# Fitting a nanobody to a loop-rich surface

How can a binder grip loops that mix small, polar residues and exposed backbone with greasy side chains? Polar groups need partners to replace the water they lose, while nonpolar patches need a close fit. The target here is SH3 domain-binding glutamic acid-rich-like protein 2 from Microtus.

Target: MVVRVFVASSSGFVAIKKKQQDVVRFLEANKIEFEEVDITMSEEQRQWMYKNIPPEKKPAQGNPLPPQIFNGDRYCGDYDSFFESKESNTVFSFLGLKPRPASTAEP

Starting nanobody: EVQLLESGGGLVQPGGSLRLSCAASGRTFKDFVLAWFRQAPGKERELVSEINPKGIEYYADSVKGRFTISRDNSKNTLYLQMNSLKPEDTAVYYCNAFRIKRGVFYIYWGQGTLVTVSS

Computed backbone of the complex, before any changes:
């Protein structure tokens, strides 16, 4: 399964662009395999994202804003959840990934 | 429903200028993020520039200082002024309009206008 980051190339707001970049840069810096899914380019992927965010995680009013993070089909969370996971040092669990193990010669 | 129609493309020499227009029908643009994308042969479509409802502009690094985006909400029209054109600017340019309302994304595309920069 691979981490998927749903982004919008036409997002309209600097804050959203920065949040998308923060997620992507973090994944790149940690050498985590991922793909970007651009909802501006694909209505099908945009509707899949909206449908597959759990109802209790959607806002009561307004829209689920990018970035949205999945591992395969499993919803991981939005930017705020990702930021919180970094602050609490739980980001690999948030992404549904094992912490990177020490070499096989050591535990 | 929104329909977008681009115009202003054509053949131009390197260093020249063109101004693209995108007219909307069906509904006003005022609450939309408006953008220009382009697609060169053999490449994926990429964002060139966007302008949000508050007038805040974004430019891809490759066009900063050469291209200027603007919008006229009274005419429901988006513009792209392209100066100092280079052969690598050759592409089909697409108008894009985007907003989110009540959990539904509204994304609209024009059919494109060809810009060719060649001597």
């Amino acid at each position: 399964m691979v981490v998927r980051v749903f982004v919008a190339s036409s997002s309209g707001f600097v804050a959203i662009k920065k949040k998308q970049q923060d997620v992507v840069r973090f994944l790149e810096a940690n050498k985590i395999e991922f793909e970007e899914v651009d909802i501006t380019m694909s209505e099908e992927q945009r509707q899949w994202m909206y449908k597959n965010i759990p109802p209790e995680k959607k806002p009561a009013q307004g829209n689920p804003l990018p970035p949205q993070i999945f591992n395969g089909d499993r919803y991981c969370g939005d930017y705020d959840s990702f930021f919180e996971s970094k602050e609490s040092n739980t980001v690999f669990s948030f992404l549904g990934l094992k912490p990177r193990p020490a070499s096989t010669a050591e535990p | 429903e929104v329909q977008l129609l681009e115009s202003g493309g054509g053949l131009v020499q390197p260093g020249g200028s063109l101004r693209l227009s995108c007219a909307a029908s069906g509904r006003t643009f005022k609450d939309f993020v408006l953008a220009w994308f382009r697609q060169a042969p053999g490449k994926e479509r990429e964002l060139v520039s966007e302008i949000n409802p508050k007038g805040i502009e974004y430019y891809a690094d490759s066009v900063k200082g050469r291209f200027t985006i603007s919008r006229d909400n009274s005419k429901n029209t988006l513009y792209l002024q392209m100066n100092s054109l280079k052969p690598e600017d050759t592409a089909v340019y697409y108008c894009n309009a985007f907003r989110i309302k009540r959990g539904v994304f509204y994304i609209y595309w024009g059919q494109g206008t060809l810009v060719t920069v060649s001597s």

All structures and outcomes are computer predictions, with nothing measured. Numbering is sequential along each chain, with no antibody scheme. Each round mutates the reference, meaning the best nanobody so far.

## Round 1

Problem: What do N96Y and F98I in CDR3 do?

Solution: The prediction comes out about level, so the starting design stays. Both original residues only graze the target's Ser10, leaving little contact to lose, but the variant's pose is uncertain.

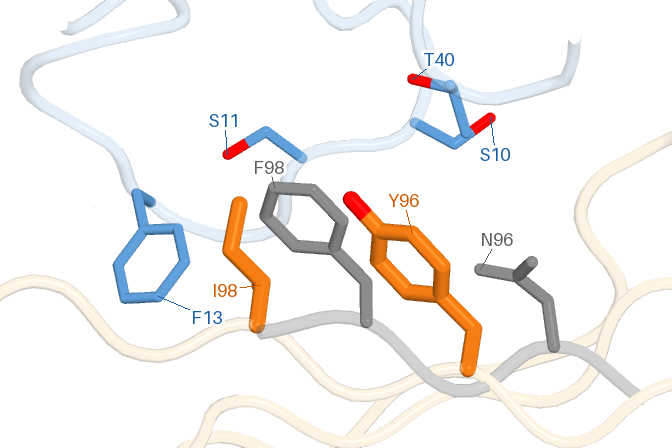
F98I and N96Y near target Ser10, Ser11 and Thr40, with old side chains gray, new ones orange and target residues blue. The close-ups each come from a single predicted structure, whose polar contacts are dashed; the text counts only contacts that most of the models share.

## Round 2

Problem: How do G103S and F105H in CDR3 fare?

Solution: They come out behind in the prediction, without a reliable pose. In the reference, Gly103's backbone hydrogen-bonds to target Asn63, and Phe105 rests on target Ile39, Arg46 and Met49. Polar histidine may suit that largely greasy patch less well.

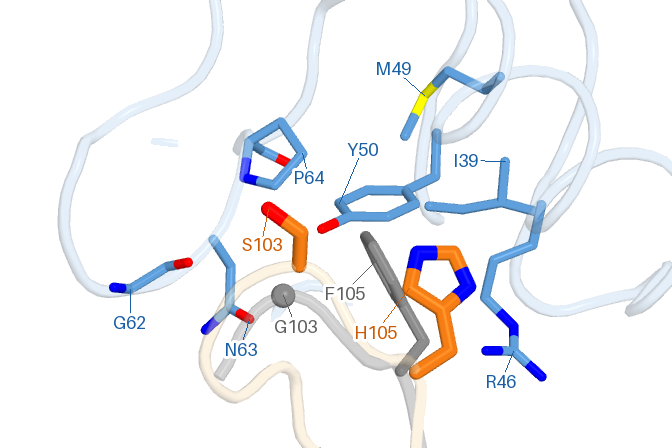
F105H and G103S overlaid on the earlier pose, near target Ile39, Arg46 and Asn63.

## Round 3

Problem: What follows from V33L in CDR1 with F98L, R102K and I107L in CDR3?

Solution: The variant falls behind in the prediction. Val33 normally meets target Gly12, and Ile107 meets target Thr40 and Arg46. Leucine's different shape may disturb either fit, though no dependable pose shows this.

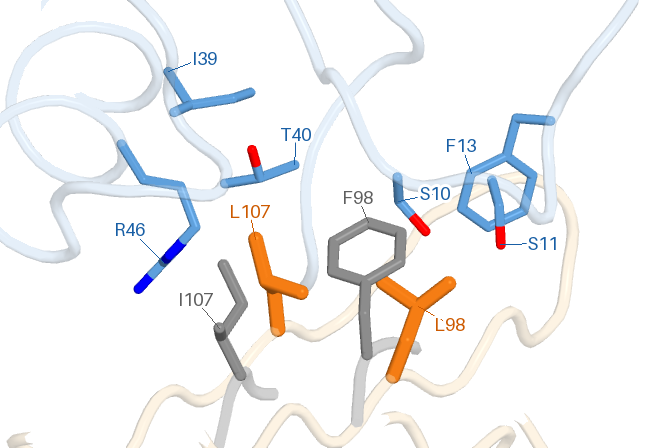
I107L and F98L near target Ser10, Thr40 and Arg46.

## Round 4

Problem: What about F32M and V33N in CDR1 with K101E and R102G in CDR3?

Solution: The predicted result is roughly a tie, and the reference stays. Asn33 keeps valine's contact with target Gly12 and adds a hydrogen bond to target Ser10. The other mutated positions have little contact before or after.

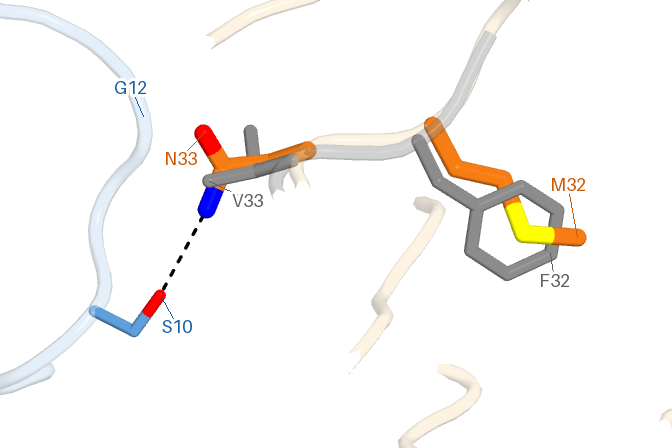
V33N and F32M, with target Ser10 and Gly12.

## Round 5

Problem: How does CDR3 take N96P, V104A, F105S and I107T?

Solution: The prediction puts this set behind, with no settled pose. Serine and threonine remove nonpolar bulk that Phe105 and Ile107 lay against target Arg46 and its surroundings, a plausible cost. Proline could also distort the backbone.

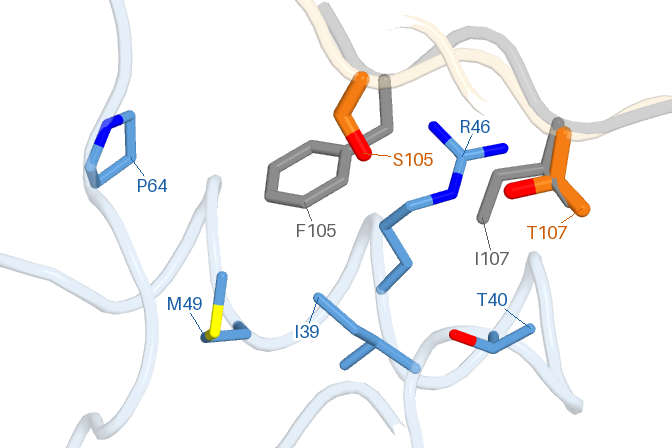
F105S and I107T overlaid on the earlier pose, near target Ile39, Thr40 and Arg46.

## Round 6

Problem: Where do F98R and F105V in CDR3 leave the design?

Solution: It ends up behind in the prediction, its pose unresolved. Valine may be too short to replace Phe105 against target Ile39 and Met49, while arginine brings a charge to a position bordering the target's uncharged Ser10 and Ser11.

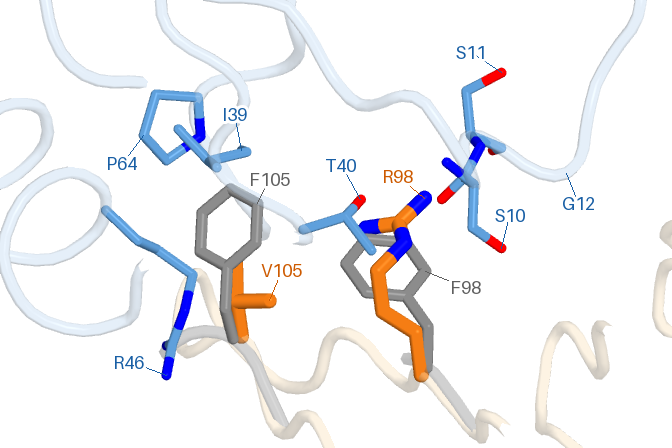
F98R and F105V overlaid on the earlier pose, near target Ser10, Ile39 and Arg46.

## Round 7

Problem: What happens when V33N in CDR1 joins F98I in CDR3?

Solution: The pair comes out ahead in the prediction and becomes the reference. Asn33 adds a hydrogen bond to target Ser10, and Ile98 settles against target Ser10 and Ser11, which phenylalanine only brushed. Binder Ile100 shifts its packing from target Asn63 to Ser11 and Phe13. Both mutations appeared in level rounds with other partners, so context seems to matter.

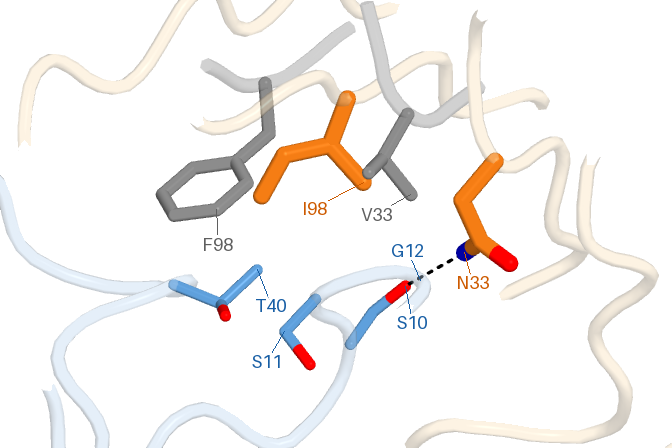
V33N and F98I near target Ser10, Ser11 and Gly12.

## Round 8

Problem: What do I100A, K101E, F105I and I107F in CDR3 bring?

Solution: This variant moves ahead in the prediction and is carried forward. The pose shifts, and Phe107 takes over Phe105's site on target Ala8, Ile39 and Arg46, also covering Thr40. Ile105 now lies on target Asn63, Leu65 and Pro66, with a backbone-to-backbone hydrogen bond to Asn63.

Ala100 retains target Phe13, Glu101 makes no lasting contact, and binder Asn33 now bonds to the backbone of target Ser10 and Gly12. Filling both nonpolar patches probably helps, though no mutation is isolated.

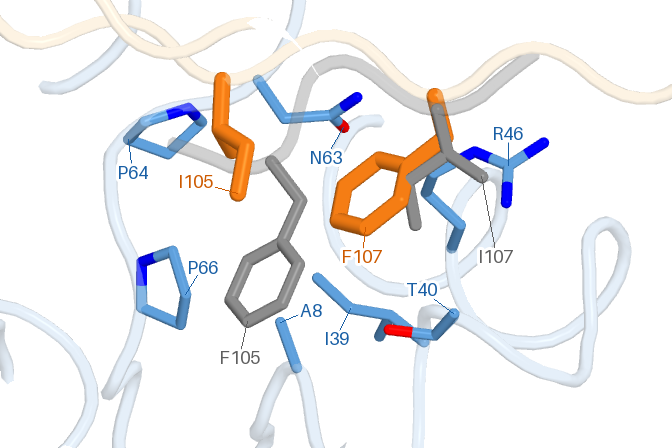
F105I and I107F near target Ile39, Arg46, Asn63 and Pro66, with the old binder overlaid on the new pose.

## Round 9

Problem: How do N52F in CDR2 and V104I and I105M in CDR3 compare?

Solution: They land far behind in the prediction. Ile104 and Met105 keep much of the earlier packing, but Phe52 adds bulk beside target Ser11 and Gly12, and binder Asn33 loses its bonds to the target backbone. Crowding of this loop is one possible cause.

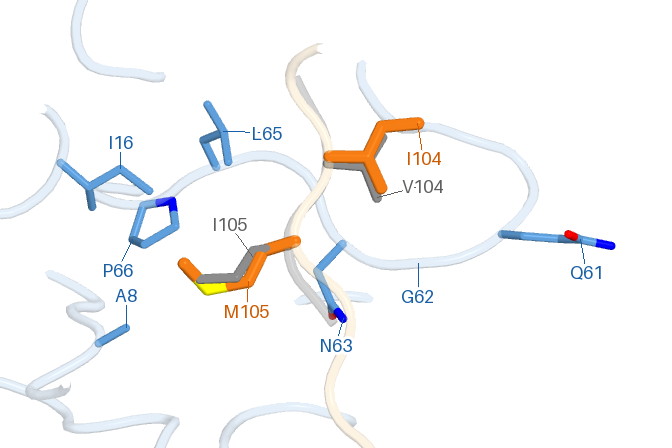
I105M and V104I near target Gly62, Asn63, Leu65 and Pro66.

## Round 10

Problem: What comes of T28S, K54E and G103N, one in each CDR?

Solution: The prediction places them ahead, making a new reference. Positions 28 and 54 have no lasting target contact, and Asn103, like glycine, only skims target Asn63 through Leu65. Binder Asn52 gains a hydrogen bond to the backbone of target Gly12, so the benefit may be indirect.

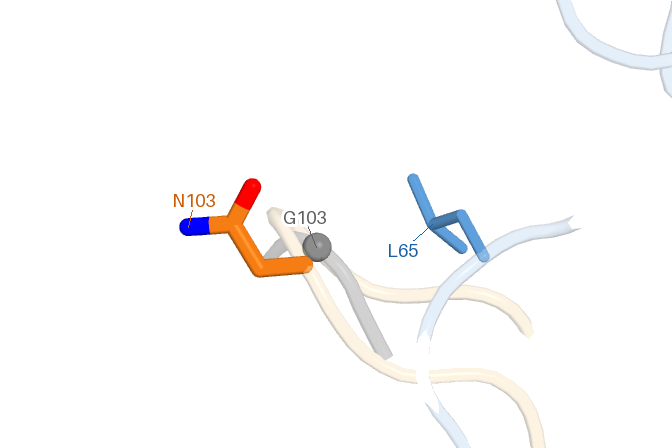
G103N beside target Leu65.

## Round 11

Problem: What is the effect of R102P, I105N and F107D in CDR3?

Solution: The design drops far behind in the prediction and has no trustworthy pose. Polar groups replace Ile105 on target Leu65 and Pro66, and Phe107 on target Ile39 and Arg46. Losing that nonpolar cover probably outweighs any attraction between aspartate and arginine.

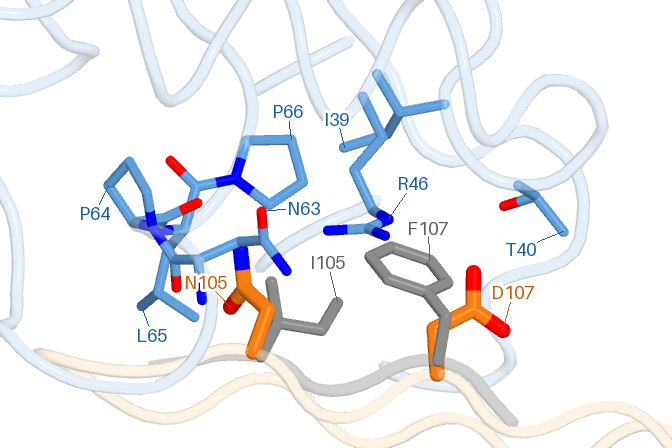
I105N and F107D overlaid on the earlier pose, near target Ile39, Arg46 and Leu65.

## Round 12

Problem: How do N33P, P53A, R102Y and V104A, spread across the CDRs, perform?

Solution: Together they come out far behind in the prediction. Pro33 cannot donate Asn33's hydrogen bonds to the target backbone, and binder Asn52 loses its bond too. Ala53 gives up target Phe13 and Ala104 gives up target Gly62, so several losses may add up.

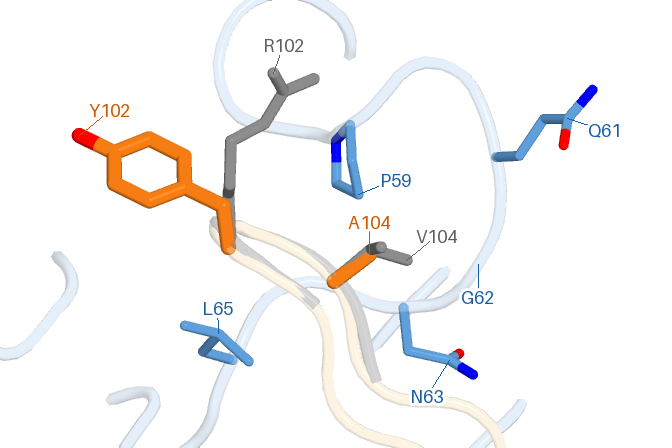
V104A and R102Y near target Pro59, Gly62 and Leu65.

## Round 13

Problem: What about P53Y in CDR2 with A100V and R102I in CDR3?

Solution: The predicted outcome is far behind the reference. Val100 adds target Ile16 to its Phe13 contact, but Tyr53 loses proline's hold on that ring, and binder Asn52 loses its bond to target Gly12. Pro53 may help shape CDR2 for both contacts.

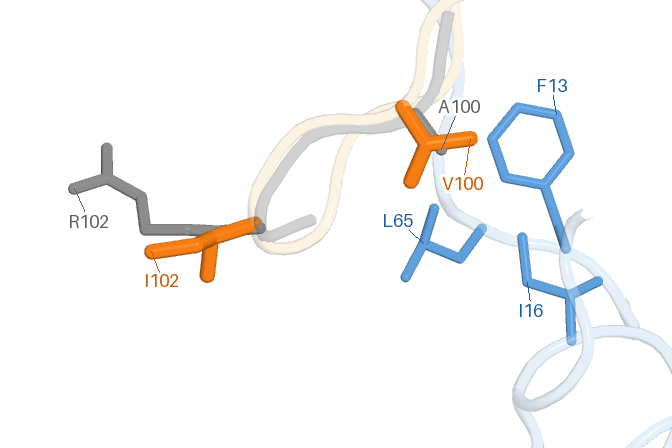
A100V and R102I near target Phe13, Ile16 and Leu65.

## Round 14

Problem: What do F32L in CDR1, E50R in CDR2, and V104I and I105L in CDR3 do?

Solution: They trail far behind in the prediction. Glu50 bonds to the backbone of target Gly12, whereas Arg50 turns to that of target Thr40. Binder Asn33 and Asn52 also lose their bonds, and the Glu44 residues of binder and target come close, like charge to like. CDR3 packing largely survives, making the polar disruption the likelier cause.

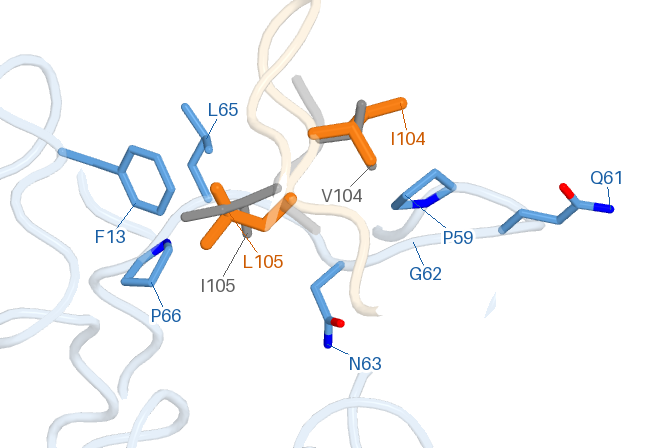
I105L and V104I near target Phe13, Pro59, Leu65 and Pro66.

## Round 15

Problem: How does N33F in CDR1 fare with E101M, N103F and Y106L in CDR3?

Solution: The prediction leaves it far behind, with no clear pose. Phenylalanine cannot reproduce Asn33's hydrogen bonds to target Ser10 and Gly12, and leucine may not match Tyr106's fit on target Gln61 and Gly62.

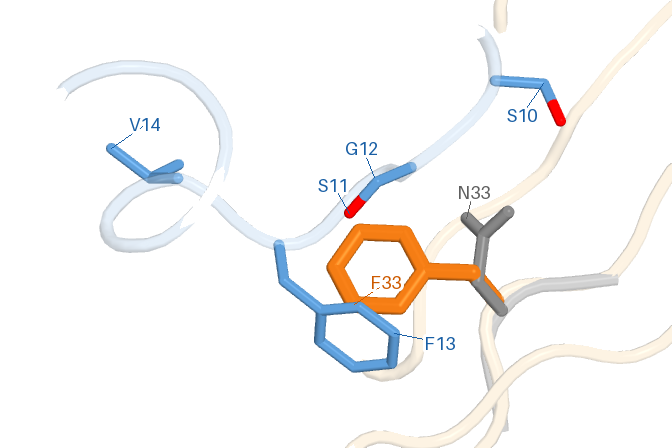
N33F overlaid on the earlier pose, near target Ser10, Gly12 and Phe13.

## Round 16

Problem: What follows from I56T in CDR2 with A100V, R102G and V104G in CDR3?

Solution: This combination comes out behind in the prediction. Val100 still meets target Phe13, but Gly104 loses valine's packing on target Pro59 and Gly62. The new glycines may also loosen CDR3.

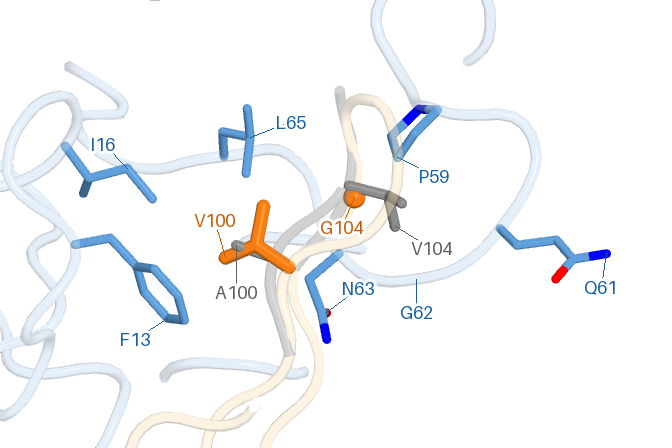
V104G and A100V near target Phe13, Pro59 and Gly62.

## Round 17

Problem: How do E50K and N52M in CDR2 combine with V104E in CDR3?

Solution: The variant falls far behind in the prediction, and its pose is indeterminate. It removes the Glu50 and Asn52 side chains that bond to target Gly12 and replaces Val104, which rests on target Pro59, with a charge. Any of these could be costly.

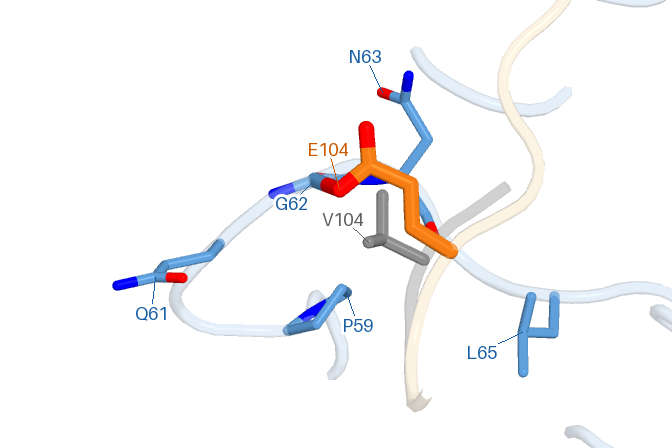
V104E near target Pro59, Gln61 and Gly62.

## Round 18

Problem: What do F32K in CDR1 and R102H in CDR3 change?

Solution: They come out far behind in the prediction. Before and after, position 32 only grazes target Phe13 and position 102 target Leu65, while binder Asn103 gains a backbone hydrogen bond to Leu65. These contacts do not explain the drop.

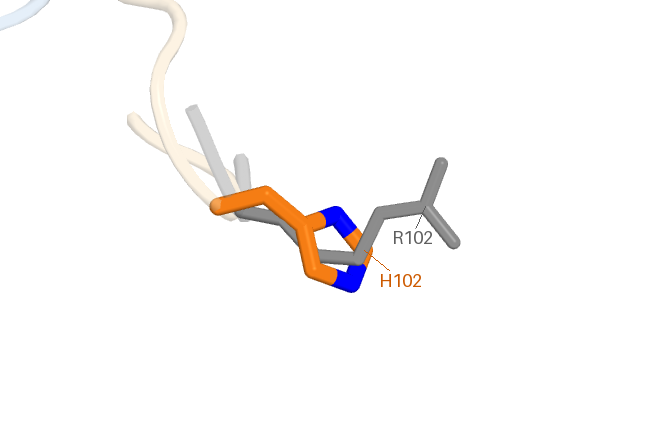
R102H, with no target residue close enough to draw.

## What the target asks of a binder

The best design is the round 10 reference, far ahead of the start in the prediction and confidently posed. It carries T28S, V33N, K54E, F98I, I100A, K101E, G103N, F105I and I107F.

Final nanobody: EVQLLESGGGLVQPGGSLRLSCAASGRSFKDFNLAWFRQAPGKERELVSEINPEGIEYYADSVKGRFTISRDNSKNTLYLQMNSLKPEDTAVYYCNAIRAERNVIYFYWGQGTLVTVSS

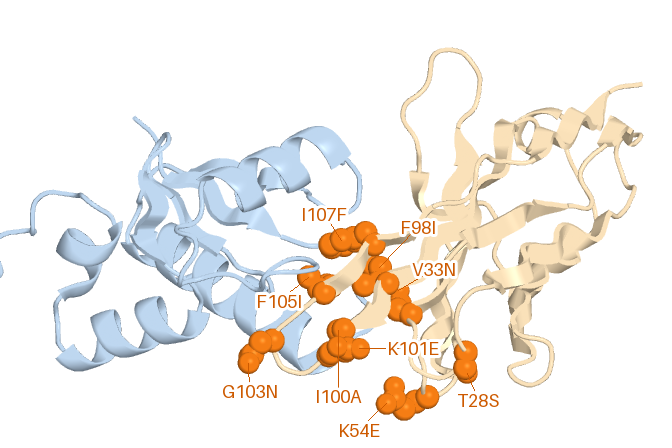
The final complex, with target pale blue, binder pale orange and side chains that differ from the start as orange spheres.

The predictions favor compact polar side chains against the backbone at target Ser10 and Gly12, supplied by binder Asn33, Glu50 and Asn52. Beside them, nonpolar Pro53, Ile98 and Ala100 surround target Phe13.

In CDR3, they favor branched nonpolar residues at 104 and 105, covering target Pro59, Leu65 and Pro66, with the backbone of 105 bonded to target Asn63. Aromatic Tyr106 lies on target Gln61 and Gly62, and Phe107 on target Ala8, Ile39, Thr40 and Arg46. Framework Phe37 and Trp109 cover target Met41 and Thr40, respectively.

Since mutations always come in groups, the cautions are inferences. The predictions disfavor bulky nonpolar residues at binder positions 33 and 52, positive charge at 50, replacing Pro53, shrinking Val104, and polar side chains at 104, 105 or 107.